# Tuning a nanobody against a Peribacillus DUF1871 protein

A phenylalanine on one of the target's helices is the landmark of this site, an aromatic ring beside a stretch rich in glutamate. The target is a DUF1871 family protein from Peribacillus, possibly just one domain of it, and the binder is a 122-residue nanobody.

Target sequence: MAEDLYSQVQKLLENWDPFEVGADGYETEIAECMQAIYEVDSVEELSAKIINIYEFSFGEVIKIEDAKKIAAEILLLKEQSSCS

Starting nanobody: QVQLQESGGGLVQAGGSLRLSCAASGTIFRRYKMGWYRQAPGKERELVAGINSGGNTLYADSVKGRFTISRDNAKNTVYLQMNSLKPEDTAVYYCAVKGLGPGSSGKYYDYWGQGTQVTVSS

Modelled complex:
Amino acid sequence: MAEDLYSQVQKLLENWDPFEVGADGYETEIAECMQAIYEVDSVEELSAKIINIYEFSFGEVIKIEDAKKIAAEILLLKEQSSCS
Amino acid sequence: QVQLQESGGGLVQAGGSLRLSCAASGTIFRRYKMGWYRQAPGKERELVAGINSGGNTLYADSVKGRFTISRDNAKNTVYLQMNSLKPEDTAVYYCAVKGLGPGSSGKYYDYWGQGTQVTVSS
Repeated sequence: MAEDLYSQVQKLLENWDPFEVGADGYETEIAECMQAIYEVDSVEELSAKIINIYEFSFGEVIKIEDAKKIAAEILLLKEQSSCS
Repeated sequence: QVQLQESGGGLVQAGGSLRLSCAASGTIFRRYKMGWYRQAPGKERELVAGINSGGNTLYADSVKGRFTISRDNAKNTVYLQMNSLKPEDTAVYYCAVKGLGPGSSGKYYDYWGQGTQVTVSS
């Protein structure tokens, strides 16, 4: 059985580490991203939510290109999970 | 070592109010975000309300207009005023604080409380 979607996204975001603060520094952001992925289905929408979530927590704005890249990876995992 | 102590939970009738408090003990060298999350049985933990270092707040859509987050930086305490409570607000409510630990340059930590039960009866 493949890992559930939450675990796959958690691993992805912990390894992404956009502010280089270590894997343990994103627990609240990961929880908030998981809420967001069930609300939207596009790279544009998810990347916007990711930018807002991380800016709220860290006071820094992730570059749109980086946010779109991670959003696309998350949506691919979501798509693969629904096919499994 | 940071410890968070939630208080103010309990049993209340629908339409009622509760005020949750979360006091931090120990050293937090810099705070970036404080917030409340909740988890009902069989569900994932979800954000209820957050307040960041700039004083900005955010709320889950399900609680907007009913809940208010605030903080007292001098006491390292965050509050959640919950009004017009509904049975679907029943959950364990956890406080979380994001901050820098001692001796760290750029290391962020999420500190979690043990949770306080809120039960709203119809």

All structures and binding changes here come from computation, and none has been observed experimentally. Numbering is sequential along each chain, with no antibody scheme.

That phenylalanine is target F56, which the nanobody meets with CDR1 and CDR2. CDR3 reaches target F58 and the loop around V21, while the framework lies against target E27, T28, E32, Q35 and Y6. Every edit is in the nanobody, and each step is compared with the running best, initially the starting design.

## Step 1: K98V and D110R

In CDR3, K98 forms a salt bridge with target E29, hydrogen-bonds to the G25 backbone and lies against S57 and F58. D110 hydrogen-bonds to the backbone of target E27 and T28, despite the negative charges of E27 and E29.

The predicted effect is strongly negative, and no reliable binding mode emerges. Valine cannot form the salt bridge, and arginine is a poor partner for backbone amides, so either edit could be responsible.

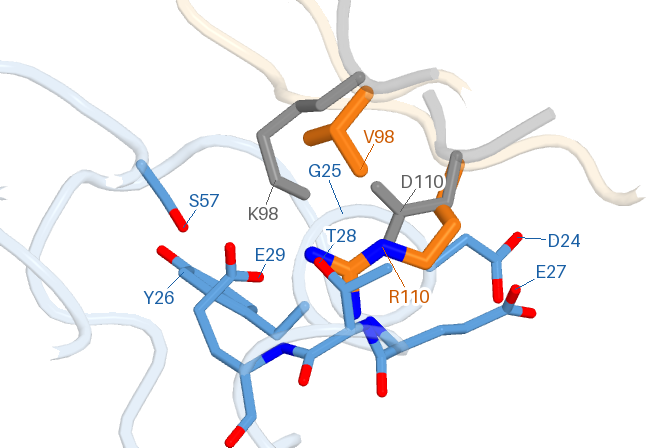
D110R and K98V overlaid on the earlier pose near target G25, E27, T28 and E29, with old side chains gray, new ones orange and target residues blue. In every panel, a dashed line is a polar contact in that particular model; a bond that most other predictions lack is treated as absent in the text.

## Step 2: N52R and Y108H

N52 in CDR2 rests on target F56 and hydrogen-bonds to its backbone. Y108 in CDR3 contacts target V21 and F58.

This pair is expected to reduce affinity sharply, and its placement is uncertain. Arginine may be too long to reproduce the asparagine's bond, while histidine offers less hydrophobic surface.

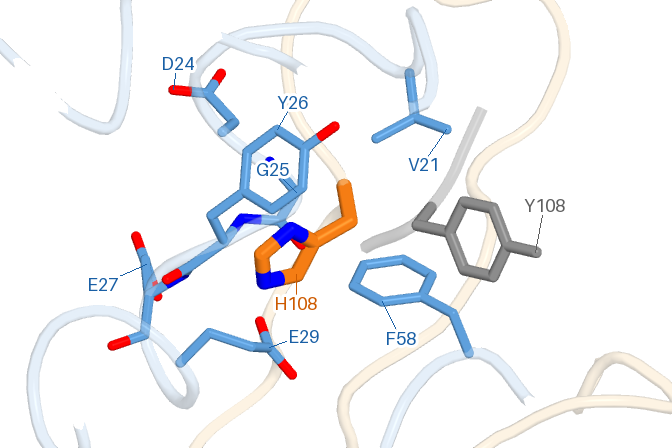
Y108H overlaid on the earlier pose near target V21 and F58.

## Step 3: G106S, K107R and Y108H

G106 and K107 in CDR3 only graze target V21, while Y108 lies against V21 and F58.

The combination is computed to be unfavorable, again without a trustworthy pose. Y108H is shared with step 2, making it a suspect, but replacing glycine could also restrict the loop.

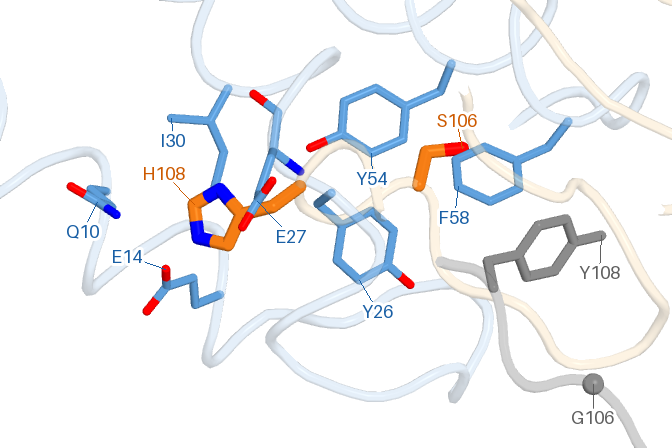
Y108H and G106S overlaid on the earlier pose, with target Y26, E27, Y54 and F58.

## Step 4: K33N and K107L

K33 in CDR1 forms salt bridges with target E29 and E32, hydrogen-bonds to T28 and S57, and touches F56. K107 is at the fringe, by target V21.

The edits are computed to be highly unfavorable, leaving the complex poorly defined. K33N is the likelier cause, since a short, neutral side chain cannot balance the glutamates.

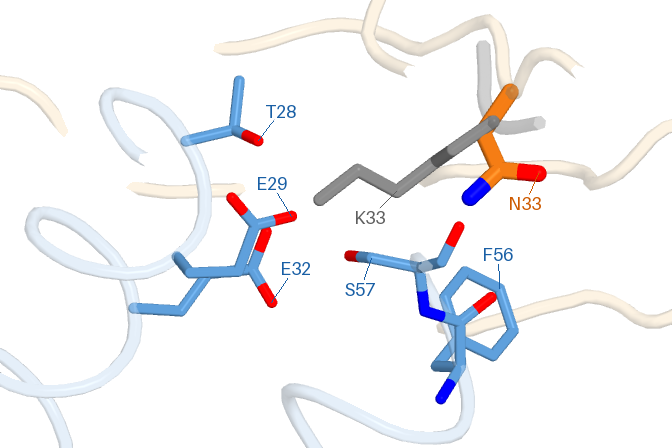
K33N overlaid on the earlier pose near target T28, E29, E32 and S57.

## Step 5: K98T and K107T

These edits replace the lysine paired with target E29 and the lysine that brushes target V21.

A large reduction in affinity is expected, and the nanobody finds no dependable position. Threonine probably lacks the reach and charge needed at 98, though both edits remove positive charge facing an acidic target.

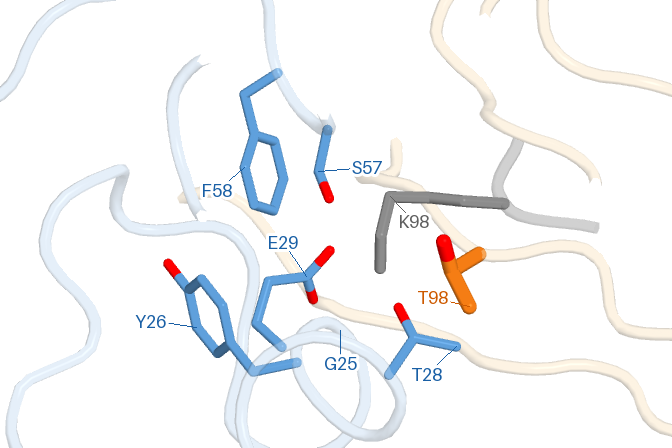
K98T overlaid on the earlier pose near target G25, E29 and F58.

## Step 6: L58I

L58 in CDR2 sits against target F56.

Conservative as the edit looks, its predicted effect is strongly negative, with no convincing pose. Isoleucine branches next to the backbone, which may fit poorly beside the ring.

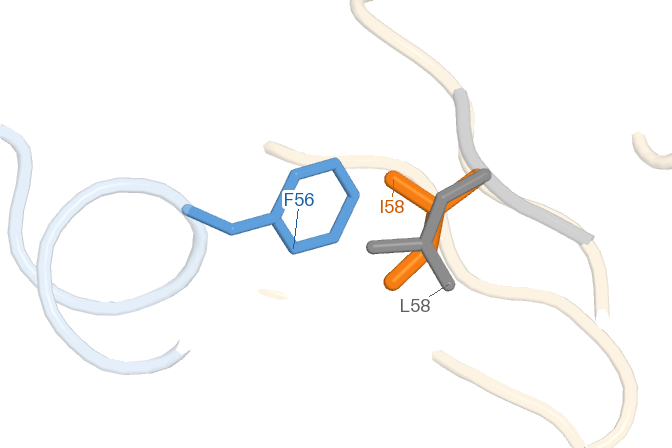
L58I overlaid on the earlier pose beside target F56.

## Step 7: N56S, L58Y and K107R

In CDR2, N56 skims target F56 and L58 leans on it. K107 lightly touches target V21.

Together these are expected to reduce affinity greatly, and the binding mode is unresolved. Tyrosine may crowd F56, but its contribution cannot be separated from the others.

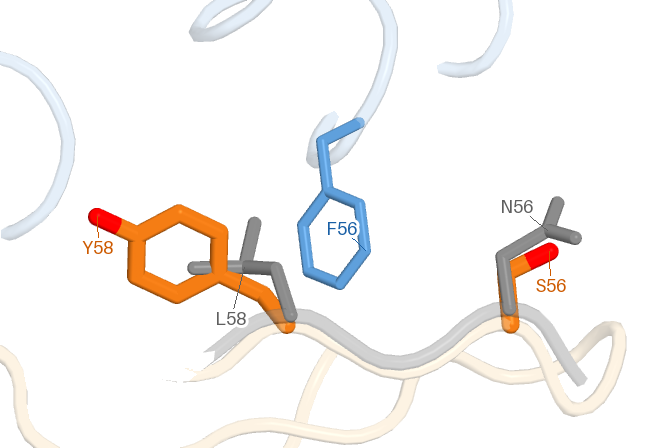
L58Y and N56S overlaid on the earlier pose beside target F56.

## Step 8: L58Q

The leucine against target F56 now becomes glutamine.

This edit is computed to be favorable and joins the running best. Q58 keeps the F56 contact. Elsewhere, nanobody Y108 gains a backbone-to-backbone hydrogen bond with target V21, and K98 loses contact with target S57. A flexible chain with a polar tip may suit this spot better than branched or bulky ones, though the contacts do not settle why.

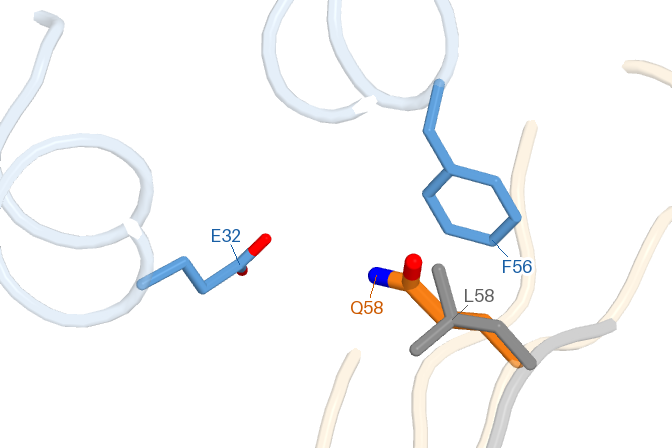
L58Q with target E32 and F56.

## Step 9: N52D, Y108I and D110Y

All three original residues hydrogen-bond to target backbone: N52 at F56, Y108 through its own backbone at V21 and G25, and D110 at E27 and T28.

The predicted effect is large and negative, and the pose is unreliable. Aspartate at 52 loses a hydrogen-bond donor, and tyrosine at 110 probably cannot mimic a compact carboxylate. Isoleucine may also disturb CDR3.

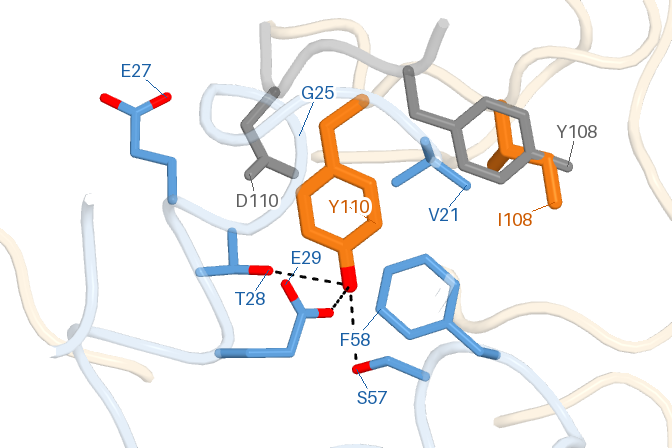
D110Y and Y108I with target V21, E27, T28 and F58.

## Step 10: N56L, T57V and K98R

N56 and T57 in CDR2 make only glancing contact with target F56. K98 pairs with target E29 and hydrogen-bonds to T28 and the G25 backbone.

This set is computed to be very unfavorable, with no credible placement. Arginine preserves the charge, so the size and shape of lysine may matter too, although the CDR2 edits cloud that inference.

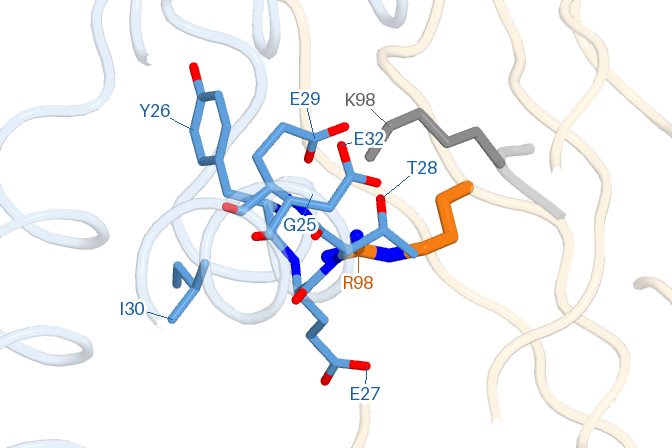
K98R overlaid on the earlier pose near target G25, T28 and E29.

## Step 11: D110L

D110 bonds to the backbone of target E27 and T28 while sitting close to the like charges of E27 and E29.

Swapping it for leucine is expected to reduce affinity substantially. L110 still touches E27 and T28 but cannot hydrogen-bond to them. Nanobody Y108 trades its backbone bond with target V21 for a bond to the F58 backbone, and Y109 leaves target D24. The aspartate probably caps amides near the start of the helix, a benefit that seems to outweigh the repulsion.

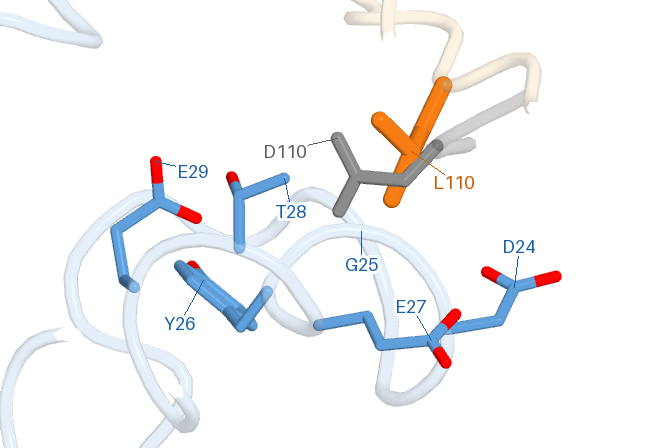
D110L with target D24, E27, T28 and E29.

## Step 12: Y109K and D110T

Y109 in CDR3 rests against target D24, and its neighbor D110 holds the backbone of target E27 and T28.

The predicted effect is negative. K109 only brushes D24 and forms no salt bridge. T110 touches E27 without the aspartate's hydrogen bonds, and nanobody Y108 loses its bond to target V21. This fits a need for aspartate at 110, though losing the tyrosine may contribute.

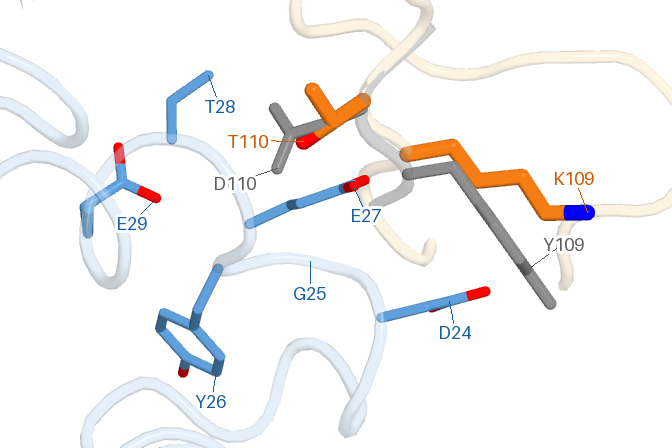
D110T and Y109K with target D24, E27 and T28.

## Step 13: Y32Q and S105R

Neither Y32 in CDR1 nor S105 in CDR3 has a persistent contact with the target.

The pair is expected to enhance affinity, and both edits enter the running best. Q32 just reaches target S57 and F58, while R105 makes no lasting contact. So little changes at the interface that the gain is unexplained, although added positive charge could help near an acidic target.

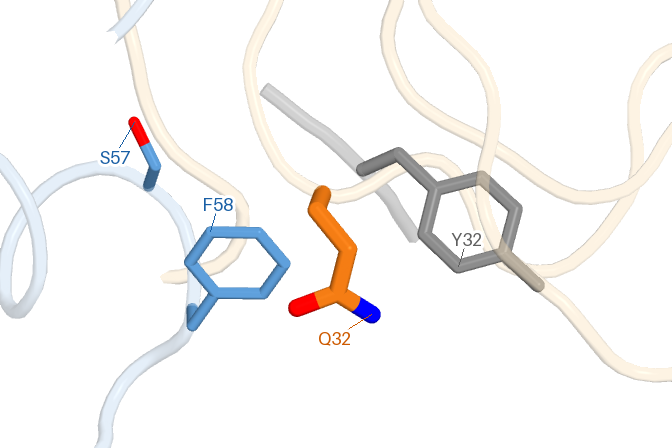
Y32Q with target S57 and F58.

## Step 14: K98Y and K107L

K98 still engages target E29, G25 and F58, and K107 now lies against target V21.

These edits are computed to be strongly unfavorable, and the model cannot place the nanobody with confidence. A lost salt bridge and extra bulk at 98 are plausible causes, but K107L also appeared in step 4 and cannot be cleared.

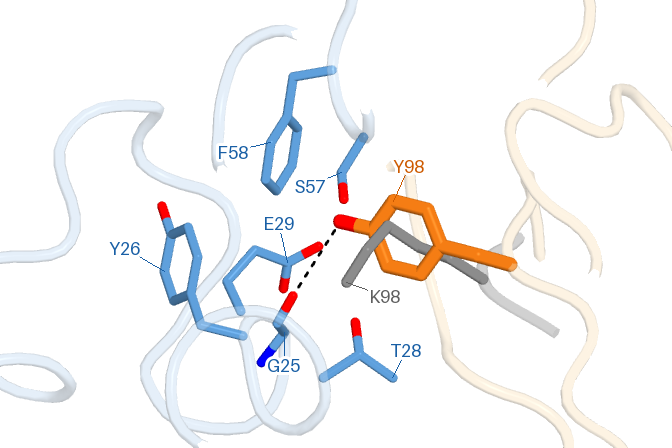
K98Y with target G25, E29 and F58.

## Step 15: T57I, G101Y and Y108R

T57 grazes target F56, G101 in CDR3 has no regular partner, and Y108 at this point rests on target F58.

The predicted effect is positive, so all three edits are carried forward. R108 contacts target V21 and forms a backbone-to-backbone bond with it. I57 remains marginal, Y101 makes no stable contact, and D110 no longer presses against target T28. A better-seated CDR3 or the extra charge may help, but no single edit can be credited.

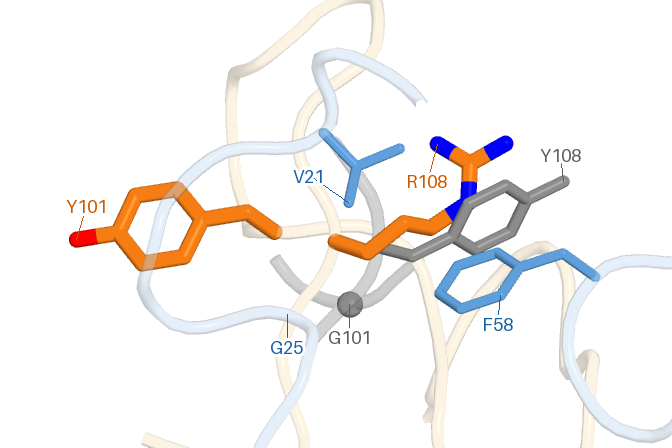
Y108R and G101Y with target V21, G25 and F58.

## Step 16: K33N, N56M and G106F

K33 bridges target E29 and E32, whereas N56 and G106 only skim target F56 and V21, respectively.

Affinity is expected to fall steeply, and no well-defined complex results. As in step 4, losing the salt bridges of K33 is the likeliest explanation, though the other edits could add strain.

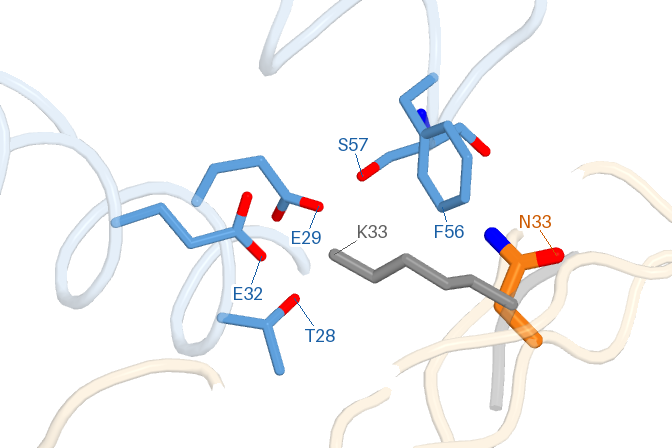
K33N overlaid on the earlier pose near target E29, E32 and F56.

## Step 17: R30G, N56T and G99L

R30 in CDR1 and G99 in CDR3 have no sustained target contacts, and N56 is at the edge of target F56.

The combination is computed to be unfavorable. T56 sits more fully against F56, while G30 and L99 remain out of contact. These contacts do not explain the loss, which might reflect reduced positive charge or altered loop shape.

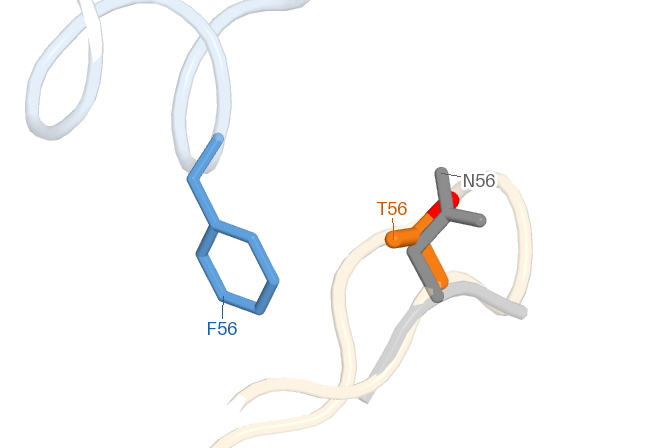
N56T beside target F56.

## What this target wants from a binder

The best design is the one from step 15, carrying Y32Q, T57I, L58Q, G101Y, S105R and Y108R. Its interface is modelled with confidence, and its predicted binding is far better than that of the start.

Final nanobody: QVQLQESGGGLVQAGGSLRLSCAASGTIFRRQKMGWYRQAPGKERELVAGINSGGNIQYADSVKGRFTISRDNAKNTVYLQMNSLKPEDTAVYYCAVKGLYPGSRGKRYDYWGQGTQVTVSS

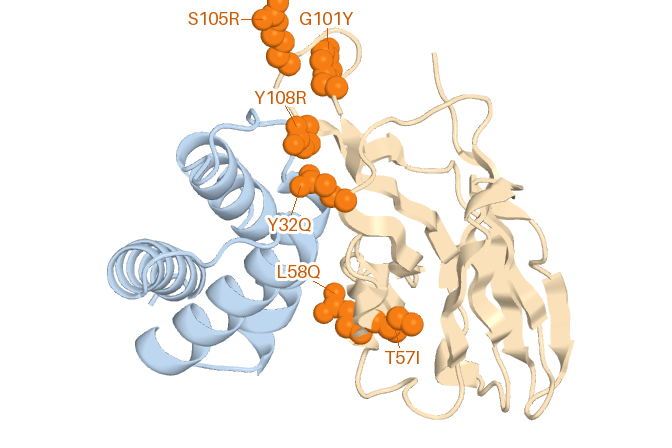
The final complex, with the target pale blue, the nanobody pale orange and side chains that differ from the start as orange spheres.

The predictions favor lysines at nanobody positions 33 and 98, where K33 pairs with target E29 and E32, and K98 with E29. Every variant replacing either fares much worse, though always alongside other edits. They also favor aspartate at 110 for the backbone of target E27 and T28, a preference supported by a single edit.

Around target F56, the favored residues are N52 for the backbone bond and Q58 against the ring. At the target's loop, the best design has R108 meeting V21 and Y109 meeting D24. Framework residues Y37, E44, E46, L47 and W112 complete the interface, but they are untested.

The predictions argue against isoleucine at 58, against removing the central lysines, and against replacing D110 merely because it sits near other acids. They leave more room at the periphery, where the edit sets that help also add positive charge.